# Designing a nanobody against a HutD-family protein

The target, a HutD-family protein from Alphaproteobacteria: MQIFRYADRSPMPWKNGQGTTTEIAAAPAGAGLEDFDWRLSIARMEADAPFSAFPGILRTLSVIEGSGLTLAVEGERPVTLDQDSAPHRFAADRPAEGRLLDGPVSNLNIMTRRTSCTHMMRRVRFQGELQVSVTGTLLVLCHTGGIGIGGASLGPLDCALIEDTEKAALHCSAASTVFLIDIFRD

The starting binder, a nanobody of 125 residues: DVQLVESGGGLVQPGGSLRLSCAASGRTFSIYAMGWFRQAPGKEREFVVAISRSGSTADAVSLEGRFTISRDNAKNTVYLQINSLRPEDTAVYYCASSKREFDLFNDNGGTADYWGQGTLVTVSS

Here is the predicted structure of the unmutated complex.
């Protein structure tokens, strides 16, 4: 199990100055934006912006902070996303833009290269114990509250990477919300 | 070994409430985790809420806490309370059981050991 502490990472400003991206984890190690198999990141949008296109990439986006945004992907109906919305999957190789509803937005993104793998993202609230099956790589990201896993504690935006096992047990003493991200070959 | 029978579905008004029941027959109910899933027309079956053998619960955040699960081991019954019903809640609701905790990925509860036949909830628009 690997732990990625959000506080240990520095946001990378966009060239246009209108936001930042913070990489949480990626594979293979040391991969850039052109050759990752998968990438988990948080984008902070300060203004309406087009999304970068990523050939061959499937992307899922969830709003984690702010009032939300309208996501417009070419060939699809626009969708309004906020912190209560389900994770939204779209083809990252189509033209897309985000329009902020009211002020800055932070969003969590999982991207997978279709030729290598795919993903599923869920946002779940729980209290007590939660068992999760692990079929490939599981990413566990605490959104609110606090989550225990494998003897470690996850605070908000901390992430654990779990693989080479059949299941993971999560626990919390107070209601907590978590992103569960399964990355697997299809 | 276990049969699950849902009841309590029907036509309801927006903003209303509904309680679904799932009666289990056969083996001892208390050794199973229980869950509710739903399938809207033309959509994949999705996770709604689950309760562990020990009473720990999990629910989908996108449902905004409107769905509450409870279990009565003495009656071999699990319940789904649905509040503030919306037209998008129209779906067939399925009860499921598993000797293991549910897999929340990729199978829409497909690792469950047993499924009910489903009960239709229709919320008038």
């Amino acid at each position: 199990m690997q732990i990625f502490r959000y506080a240990d990472r520095s946001p990378m400003p966009w060239k246009n100055g209108q936001g930042t991206t913070t990489e949480i984890a990626a594979a293979p190690a040391g991969a850039g934006l052109e050759d990752f198999d998968w990438r988990l990141s948080i984008a902070r949008m300060e203004a309406d912006a087009p999304f970068s296109a990523f050939p061959g990439i499937l992307r899922t986006l969830s709003v984690i902070e702010g009032s939300g945004l309208t996501l417009a992907v070419e060939g699809e109906r626009p969708v309004t996303l906020d912190q209560d919305s389900a994770p939204h999957r779209f083809a990252a190789d189509r033209p897309a833009e985000g329009r902020l509803l009211d002020g800055p937005v932070s969003n969590l993104n999982i991207m997978t290269r279709r030729t290598s793998c795919t993903h599923m993202m869920r946002r779940v609230r729980f209290q007590g114990e939660l068992q999760v099956s692990v079929t490939g790589t599981l990413l566990v990201l605490c959104h609110t509250g606090g989550i225990g896993i494998g003897g470690a504690s996850l605070g908000p935006l901390d992430c654990a990477l779990i693989e080479d096992t059949e299941k993971a047990a999560l626990h919390c003493s107070a209601a907590s919300t978590v992103f569960l991200i399964d990355i697997f070959r299809d | 070994d276990v049969q699950l029978v849902e009841s309590g579905g029907g036509l309801v008004q927006p903003g209303g409430s509904l309680r679904l029941s799932c009666a289990a027959s056969g083996r001892t109910f208390s050794i199973y985790a229980m869950g509710w899933f739903r399938q809207a027309p033309g959509k994949e079956r999705e996770f709604v809420v689950a309760i562990s053998r020990s009473g720990s619960t999990a629910d989908a955040v996108s449902l905004e806490g409107r769905f509450t699960i409870s279990r009565d081991n003495a009656k071999n019954t699990v319940y789904l309370q649905i509040n503030s019903l919306r037209p998008e809640d129209t779906a067939v609701y399925y009860c499921a059981s598993s000797k293991r905790e549910f897999d929340l990925f990729n199978d829409n509860g497909g690792t469950a050991d047993y499924w009910g036949q489903g009960t239709l909830v229709t919320v008038s628009s």

All structures and binding effects described here come from computation, and none has been measured in the laboratory. Residues are numbered sequentially along each chain, without an antibody numbering scheme.

## The site

The starting binder lies along the target strand that includes Arg123 to Gln127. Binder residues Thr57 and Asp59 in CDR2, and Val61 in the framework, pair backbone to backbone with target Gln127, Arg125 and Arg123, respectively. Asp59 also forms a salt bridge with target Arg125, while binder Ser56 rests on target Gly128 and hydrogen-bonds to the backbone of Glu129. The binder's CDR3 makes only glancing contact, near target Arg122, Gln131, Ser133 and Leu180.

Each step makes one or more substitutions in the template, the best binder so far, and is judged against it.

## CDR2 and CDR3 along the target's strands

Introduced into the binder in step 1, Thr57Ile + Ala58Ser + Glu101Pro + Leu104Tyr gives a predicted affinity that is severely compromised. The variant cannot be placed reliably on the target. Thr57 pairs through its backbone, which isoleucine could also do, but serine adds polarity near target Val124, Phe126 and Leu130, and proline constrains CDR3. No single substitution can be blamed.

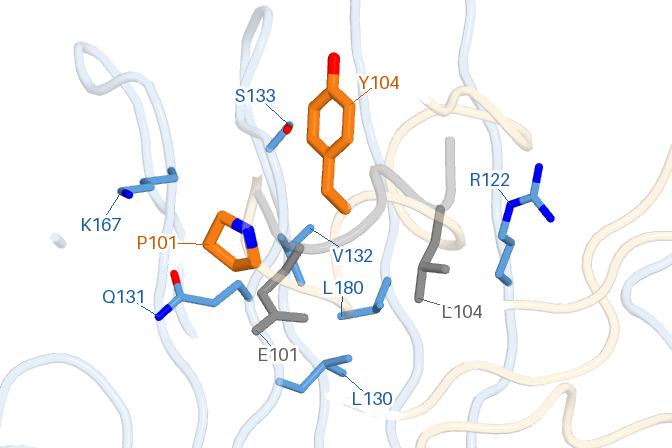
Glu101Pro and Leu104Tyr are overlaid on the template pose near target Arg122, Leu130 and Gln131, with old side chains gray, new ones orange and target residues blue. The close-ups each come from a single predicted structure, whose polar contacts are dashed; the discussion ignores those that don't recur across predictions.

For the Ser56His + Asp103His + Leu104Asp + Phe105Glu variant of step 2, the interface is predicted to bind far worse. No dependable binding mode emerges. Histidine is bulky for the place Ser56 occupies against target Gly128, and two hydrophobic CDR3 residues become acidic, one of them near target Leu180. Either change could contribute.

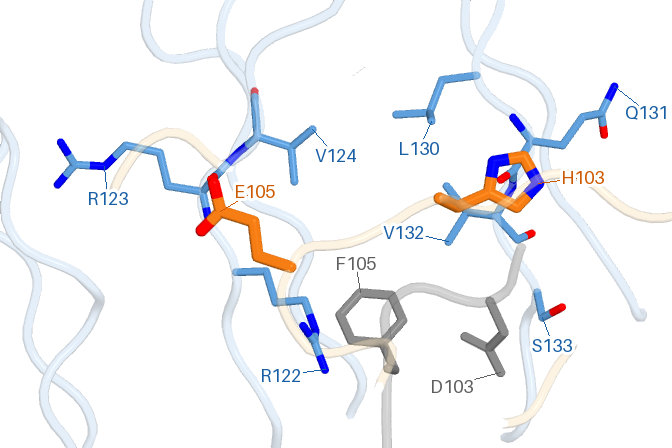
Phe105Glu and Asp103His are overlaid on the template pose near target Arg122, Val124 and Ser133.

Relative to the template, Ser56Ala + Asp59Pro + Leu104Gln + Phe105Met in step 3 seems, in the model, to strongly disfavor complex formation. The binder's position becomes uncertain. Proline is a plausible cause, since it has neither the amide hydrogen used in strand pairing nor the charge that attracts target Arg125.

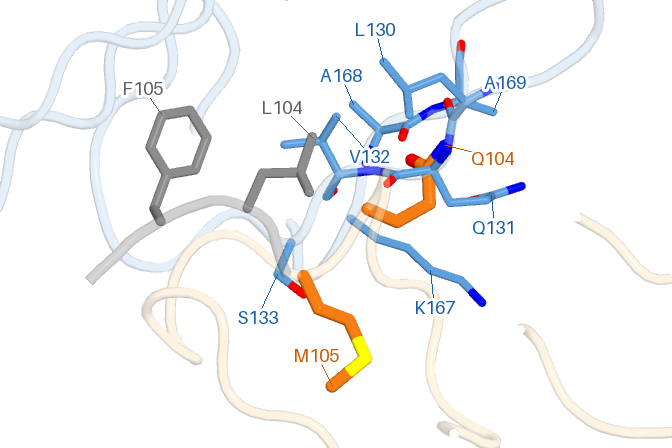
Phe105Met and Leu104Gln are overlaid on the template pose near target Leu130, Gln131 and Ser133.

In terms of binding the target, Ser56Gly + Phe102Tyr in step 4 is expected to make the binder inferior to the template. Glycine removes the side chain beside target Gly128 and Glu129, and tyrosine adds a hydroxyl to a ring that only grazed target Gln131. The variant has no trustworthy pose to show which matters. The starting binder remains the template.

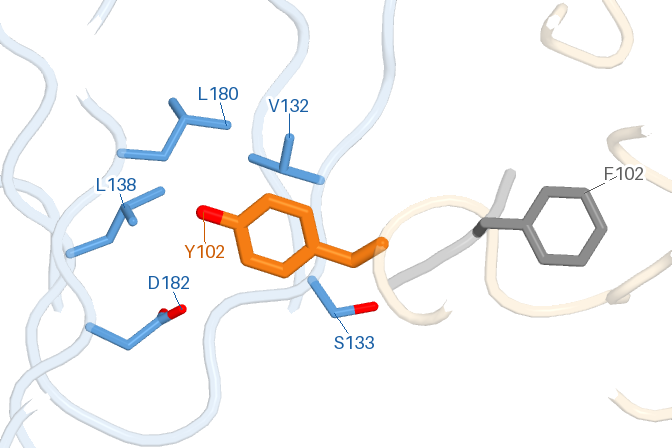
Phe102Tyr is shown with target Val132, Leu138, Leu180 and Asp182.

## The surface near target Arg122 and the neighboring strand

Introduced alone in step 5, Phe105Val gives a computed affinity that is improved. The phenylalanine only brushed target Arg122 and Leu180, whereas valine packs against Leu180 and Asp182 and hydrogen-bonds through its backbone to Arg122. Binder Leu104, previously without a stable contact, now also bonds through its backbone to target Arg122 and rests on Val124. The smaller side chain probably lets the loop settle closer. This variant becomes the template.

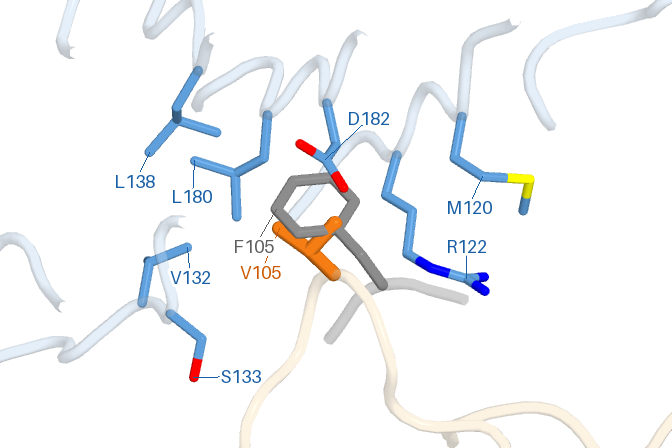
Phe105Val is shown with target Arg122, Leu138, Leu180 and Asp182.

For the Ala58Trp + Leu104Trp + Val105Arg + Asp107Trp variant of step 6, the modelled interface binds much worse. No reliable complex is found. Large indole rings replace Ala58, which lies against target Phe126, and Leu104, which lies against Val124, while arginine brings positive charge near target Arg122. Crowding and repulsion are both plausible.

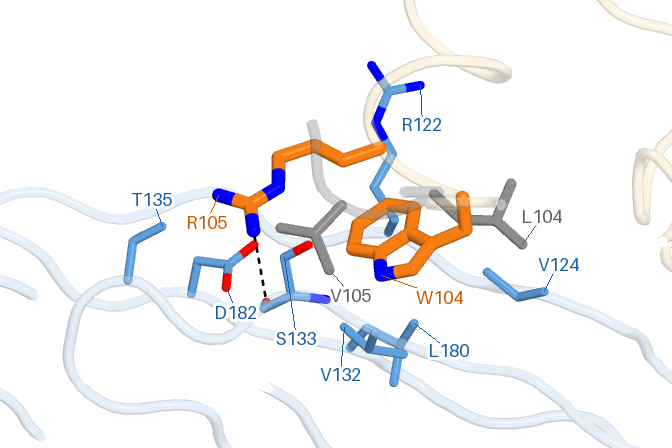
Val105Arg and Leu104Trp are shown with target Arg122, Val124, Leu180 and Asp182.

Relative to the template, Asp59Glu in step 7 is predicted to strongly disfavor complex formation. Aspartate supplies strand pairing, packing and a salt bridge at target Arg125, and with glutamate the pose is no longer well defined. The charge is unchanged and the side chain only one methylene longer, so the contacts do not explain so large a loss.

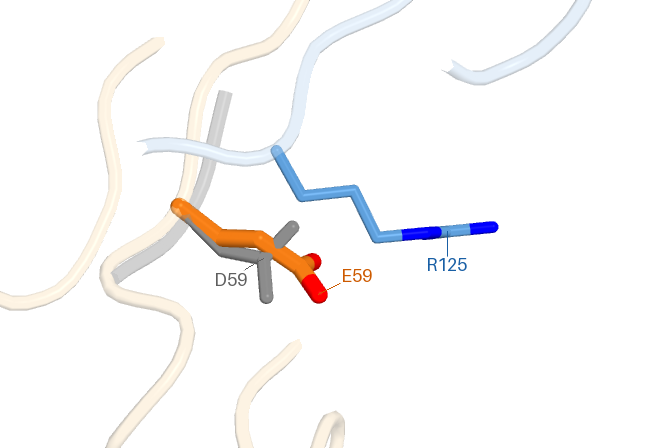
Asp59Glu is shown beside target Arg125.

In terms of binding the target, Leu104Glu + Val105Lys in step 8 is expected to make the binder far inferior to the template. The model settles on no clear arrangement. Both original side chains cover hydrophobic target residues, Val124 and Leu180, and charged replacements would probably be costly to bury there.

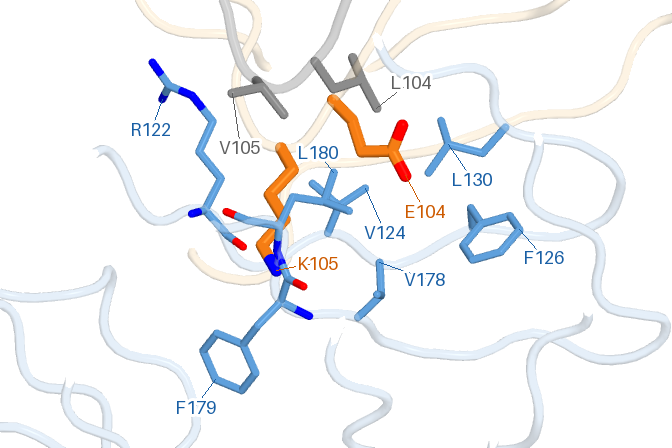
Val105Lys and Leu104Glu are overlaid on the template pose near target Arg122, Val124 and Leu180.

Introduced together in step 9, Ala58Asp + Asp103Ser + Leu104Trp + Val105Tyr gives a predicted affinity that is badly compromised. The docking is again uncertain. Aspartate puts a charge where Ala58 meets target Phe126, and tyrosine restores the aromatic bulk whose removal from position 105 helped in step 5. Their effects cannot be separated from the others.

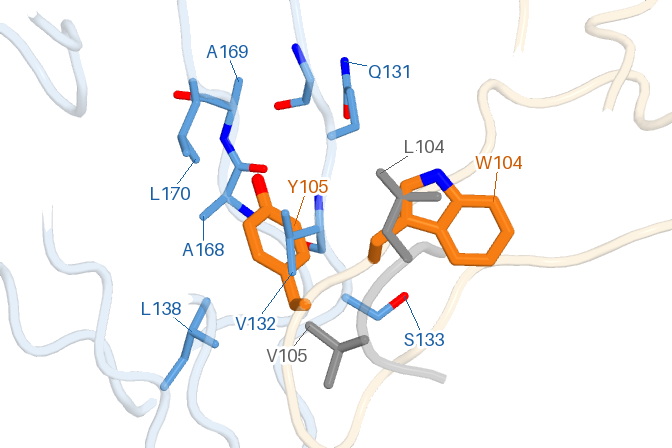
Val105Tyr and Leu104Trp are overlaid on the template pose near target Leu130, Val132 and Leu138.

For the Leu104Arg variant of step 10, the interface is computed to bind far worse. No convincing pose remains, and here a single substitution is responsible. Leucine covers target Val124 while its backbone bonds to Arg122, so arginine likely suffers both from the nonpolar surface and from the nearby positive charge.

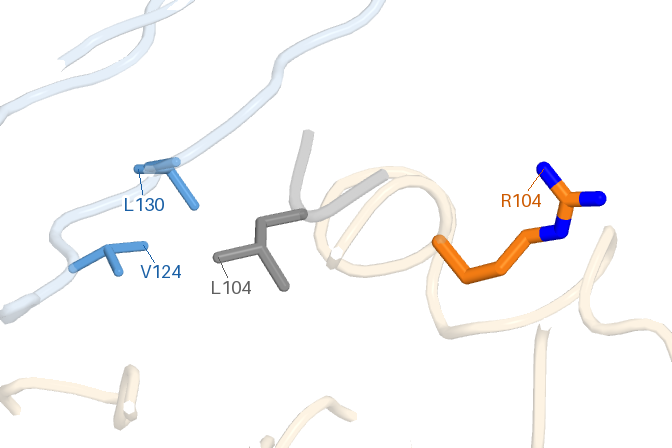
Leu104Arg is overlaid on the template pose beside target Val124 and Leu130.

## The CDR2 strand and its surroundings

Relative to the template, Ala58Val in step 11 is predicted to leave complex formation essentially unaffected. Alanine touches target Phe126, and valine extends the packing to Val124 and Leu130. The patch evidently has room for a larger aliphatic group, although these added contacts bring no clear benefit. The template keeps Ala58.

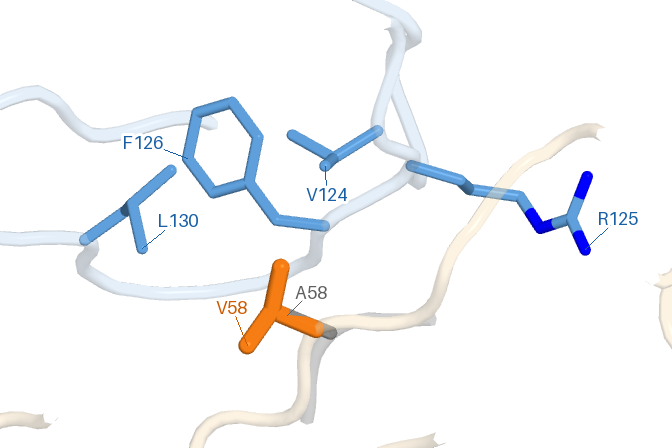
Ala58Val is shown with target Val124, Phe126 and Leu130.

In terms of binding the target, Ser56Gln + Val105Thr + Asn106Leu + Asp107Glu in step 12 is expected to make the binder much inferior to the template. Its placement cannot be trusted. Threonine keeps valine's shape but brings a hydroxyl toward target Leu180, and glutamine may crowd target Gly128. Binder Asn106 has only a marginal contact with target Asp182, and Asp107 has no lasting one, so their roles are harder to judge.

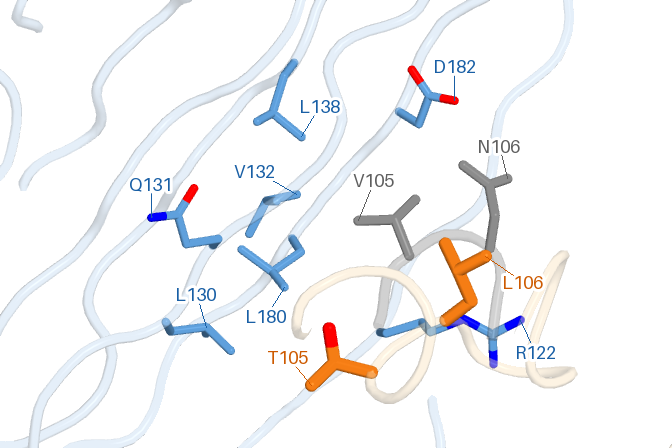
Val105Thr and Asn106Leu are overlaid on the template pose near target Arg122, Leu180 and Asp182.

Introduced in step 13, Thr57Asp + Asp59Asn gives a modelled affinity that is heavily compromised. No well-defined complex results. Asparagine cannot form the salt bridge to target Arg125, and aspartate is less suited than threonine to a strand such as the one pairing with target Gln127. Either could loosen CDR2.

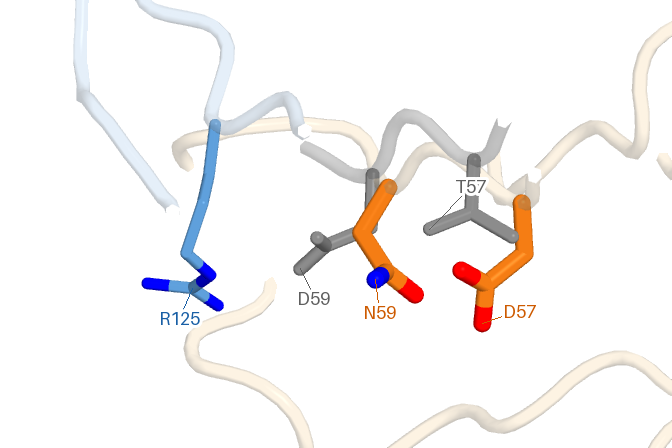
Asp59Asn and Thr57Asp are overlaid on the template pose with target Arg125.

## The loops around target Leu130

For the Ser56Gly + Asp59Glu + Glu101Asp + Phe102Tyr variant of step 14, the interface is predicted to bind far better. Where Phe102 only grazed target Gln131, Tyr102 lies against Val132, Val134, Leu138, Leu180 and Asp182 and hydrogen-bonds to Asp182. A ring with a polar tip suits this hydrophobic patch bordered by an acid. Binder Val105 gives up target Leu180 and Asp182 and packs against Leu130 instead. Asp101 keeps the packing that Glu101 had on target Gln131, adds Leu130 and bonds to the Gln131 backbone.

In CDR2, Glu59 retains the pairing and salt bridge with target Arg125. Gly56 makes little contact, but binder Ser52 and Ser54 now bond to the backbone of target Glu129, and framework Phe47 reaches target Val124. Three of these substitutions were unfavorable in steps 4 and 7, so their value appears to depend on their companions, and none can be credited alone. All four pass into the template.

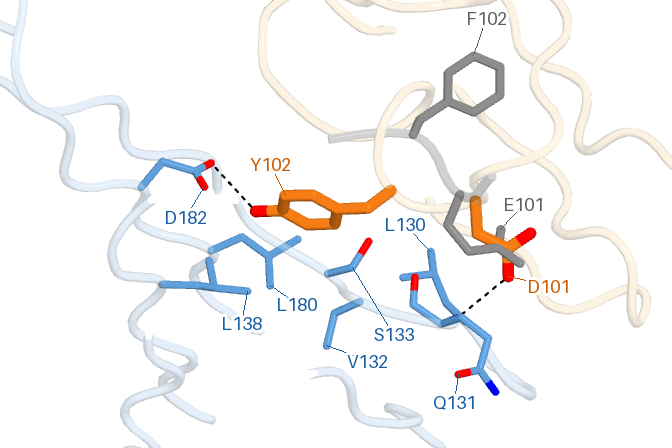
Phe102Tyr and Glu101Asp are shown with the old binder overlaid on the new pose, near target Gln131, Val132, Leu138 and Asp182.

Relative to the template, Glu59Asp + Tyr102Phe + Val105Phe + Asn106Asp in step 15 seems, in the model, to strongly disfavor complex formation. Asp59 still holds target Arg125, which points to CDR3 as the likelier cause. Phe102 leaves target Leu138, Leu180 and Asp182 for Gln131, Val132, Ser133 and Lys167, while Phe105 packs on Arg122 and Leu130. The hydrogen bonds from binder positions 102 and 106 to target Asp182 disappear, as does that from Asp101 to the Gln131 backbone. Losing the donors for Asp182 may be what displaces the loop.

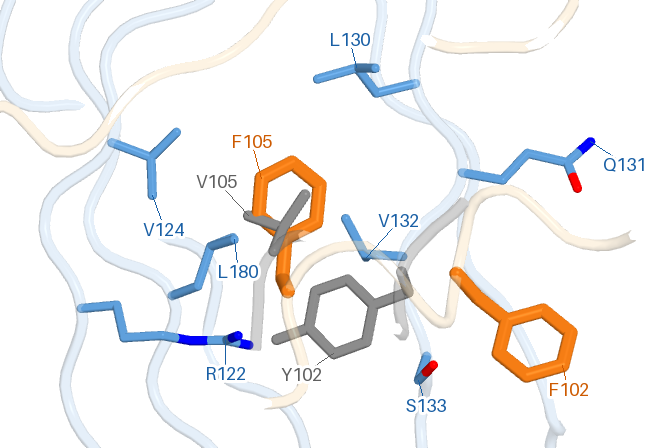
Tyr102Phe and Val105Phe are shown with target Arg122, Leu130, Gln131 and Val132.

In terms of binding the target, Ala58Leu + Asp107Thr in step 16 is expected to make the binder superior to the template. Ala58 has only light contact in this pose, whereas leucine packs against target Val124, Phe126 and Leu130, and binder Ser52 also comes to rest on Leu130. Position 107 skims target Arg122 both before and after. Filling the hydrophobic patch is the likelier source of the gain, though neither substitution is tested alone. Both are carried forward.

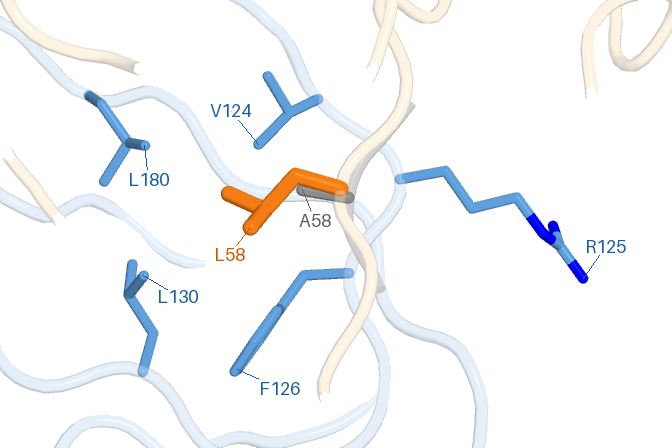
Ala58Leu is shown with target Val124, Phe126, Leu130 and Leu180.

Introduced in step 17, Asp101Phe gives a predicted affinity that is severely compromised. The binder no longer adopts a credible pose. Aspartate fits against target Leu130 and Gln131 and bonds to the Gln131 backbone. A bulky ring with no hydrogen-bonding group probably cannot reproduce that fit.

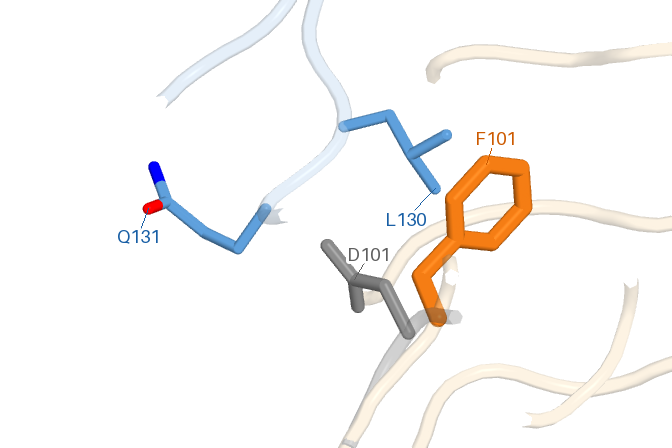
Asp101Phe is overlaid on the template pose beside target Leu130 and Gln131.

For the Leu58Met variant of step 18, the interface is predicted to bind about the same. Methionine keeps the contacts with target Val124, Phe126 and Leu130 and also reaches Leu180. As in step 11, more extensive packing does not by itself mean an improvement, and the template keeps Leu58.

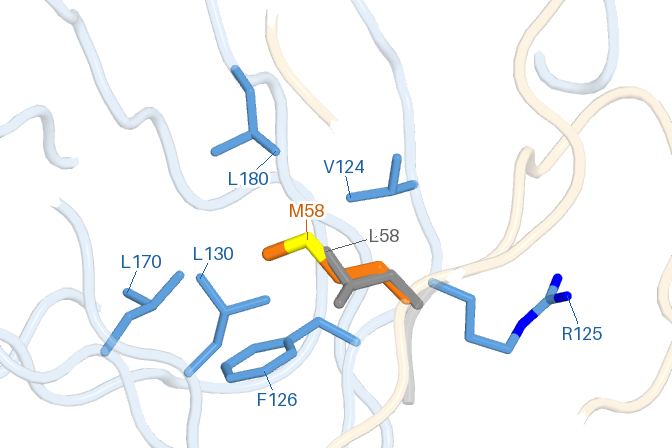
Leu58Met is shown with target Val124, Phe126, Leu130 and Leu180.

## The complex as a whole

The best design is the template from step 16: DVQLVESGGGLVQPGGSLRLSCAASGRTFSIYAMGWFRQAPGKEREFVVAISRSGGTLEAVSLEGRFTISRDNAKNTVYLQINSLRPEDTAVYYCASSKRDYDLVNTNGGTADYWGQGTLVTVSS

It differs from the start by Ser56Gly + Ala58Leu + Asp59Glu + Glu101Asp + Phe102Tyr + Phe105Val + Asp107Thr. Its predicted binding is far better, and its interface is modelled with confidence.

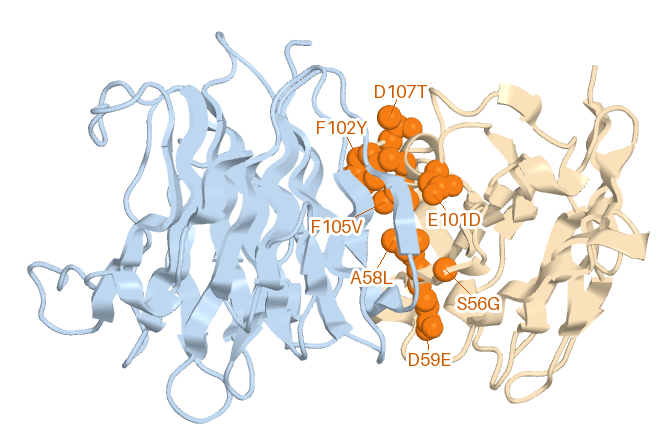
The whole final complex has the target in pale blue, the binder in pale orange and the side chains that differ from the start as orange spheres.

## What the target wants from a binder

The predictions favor a binder that pairs its backbone with the target strand from Arg123 to Gln127, through positions 57, 59 and 61, supported by Ser52 and Ser54 at target Glu129. Position 59 is acidic in every successful template, although the choice between aspartate and glutamate depends on context and the salt bridge is not evident in the final model. At position 58, leucine or methionine suits target Val124, Phe126 and Leu130.

In CDR3, the favored combination is a small polar Asp101 at target Gln131, Tyr102 lying on target Val132, Val134 and Leu138 and bonding to Asp182, and a compact Val105 whose backbone binds target Arg122. Leucine is retained at 104.

The predictions argue most directly against phenylalanine at 101 and arginine at 104, and prefer valine to phenylalanine at 105. Proline or asparagine at 59, tryptophan or aspartate at 58, large residues at 56 and charges at 105 appear only in unfavorable combinations, so the case against each is weaker. A substitution that fares poorly in one setting may still belong to a favorable set in another.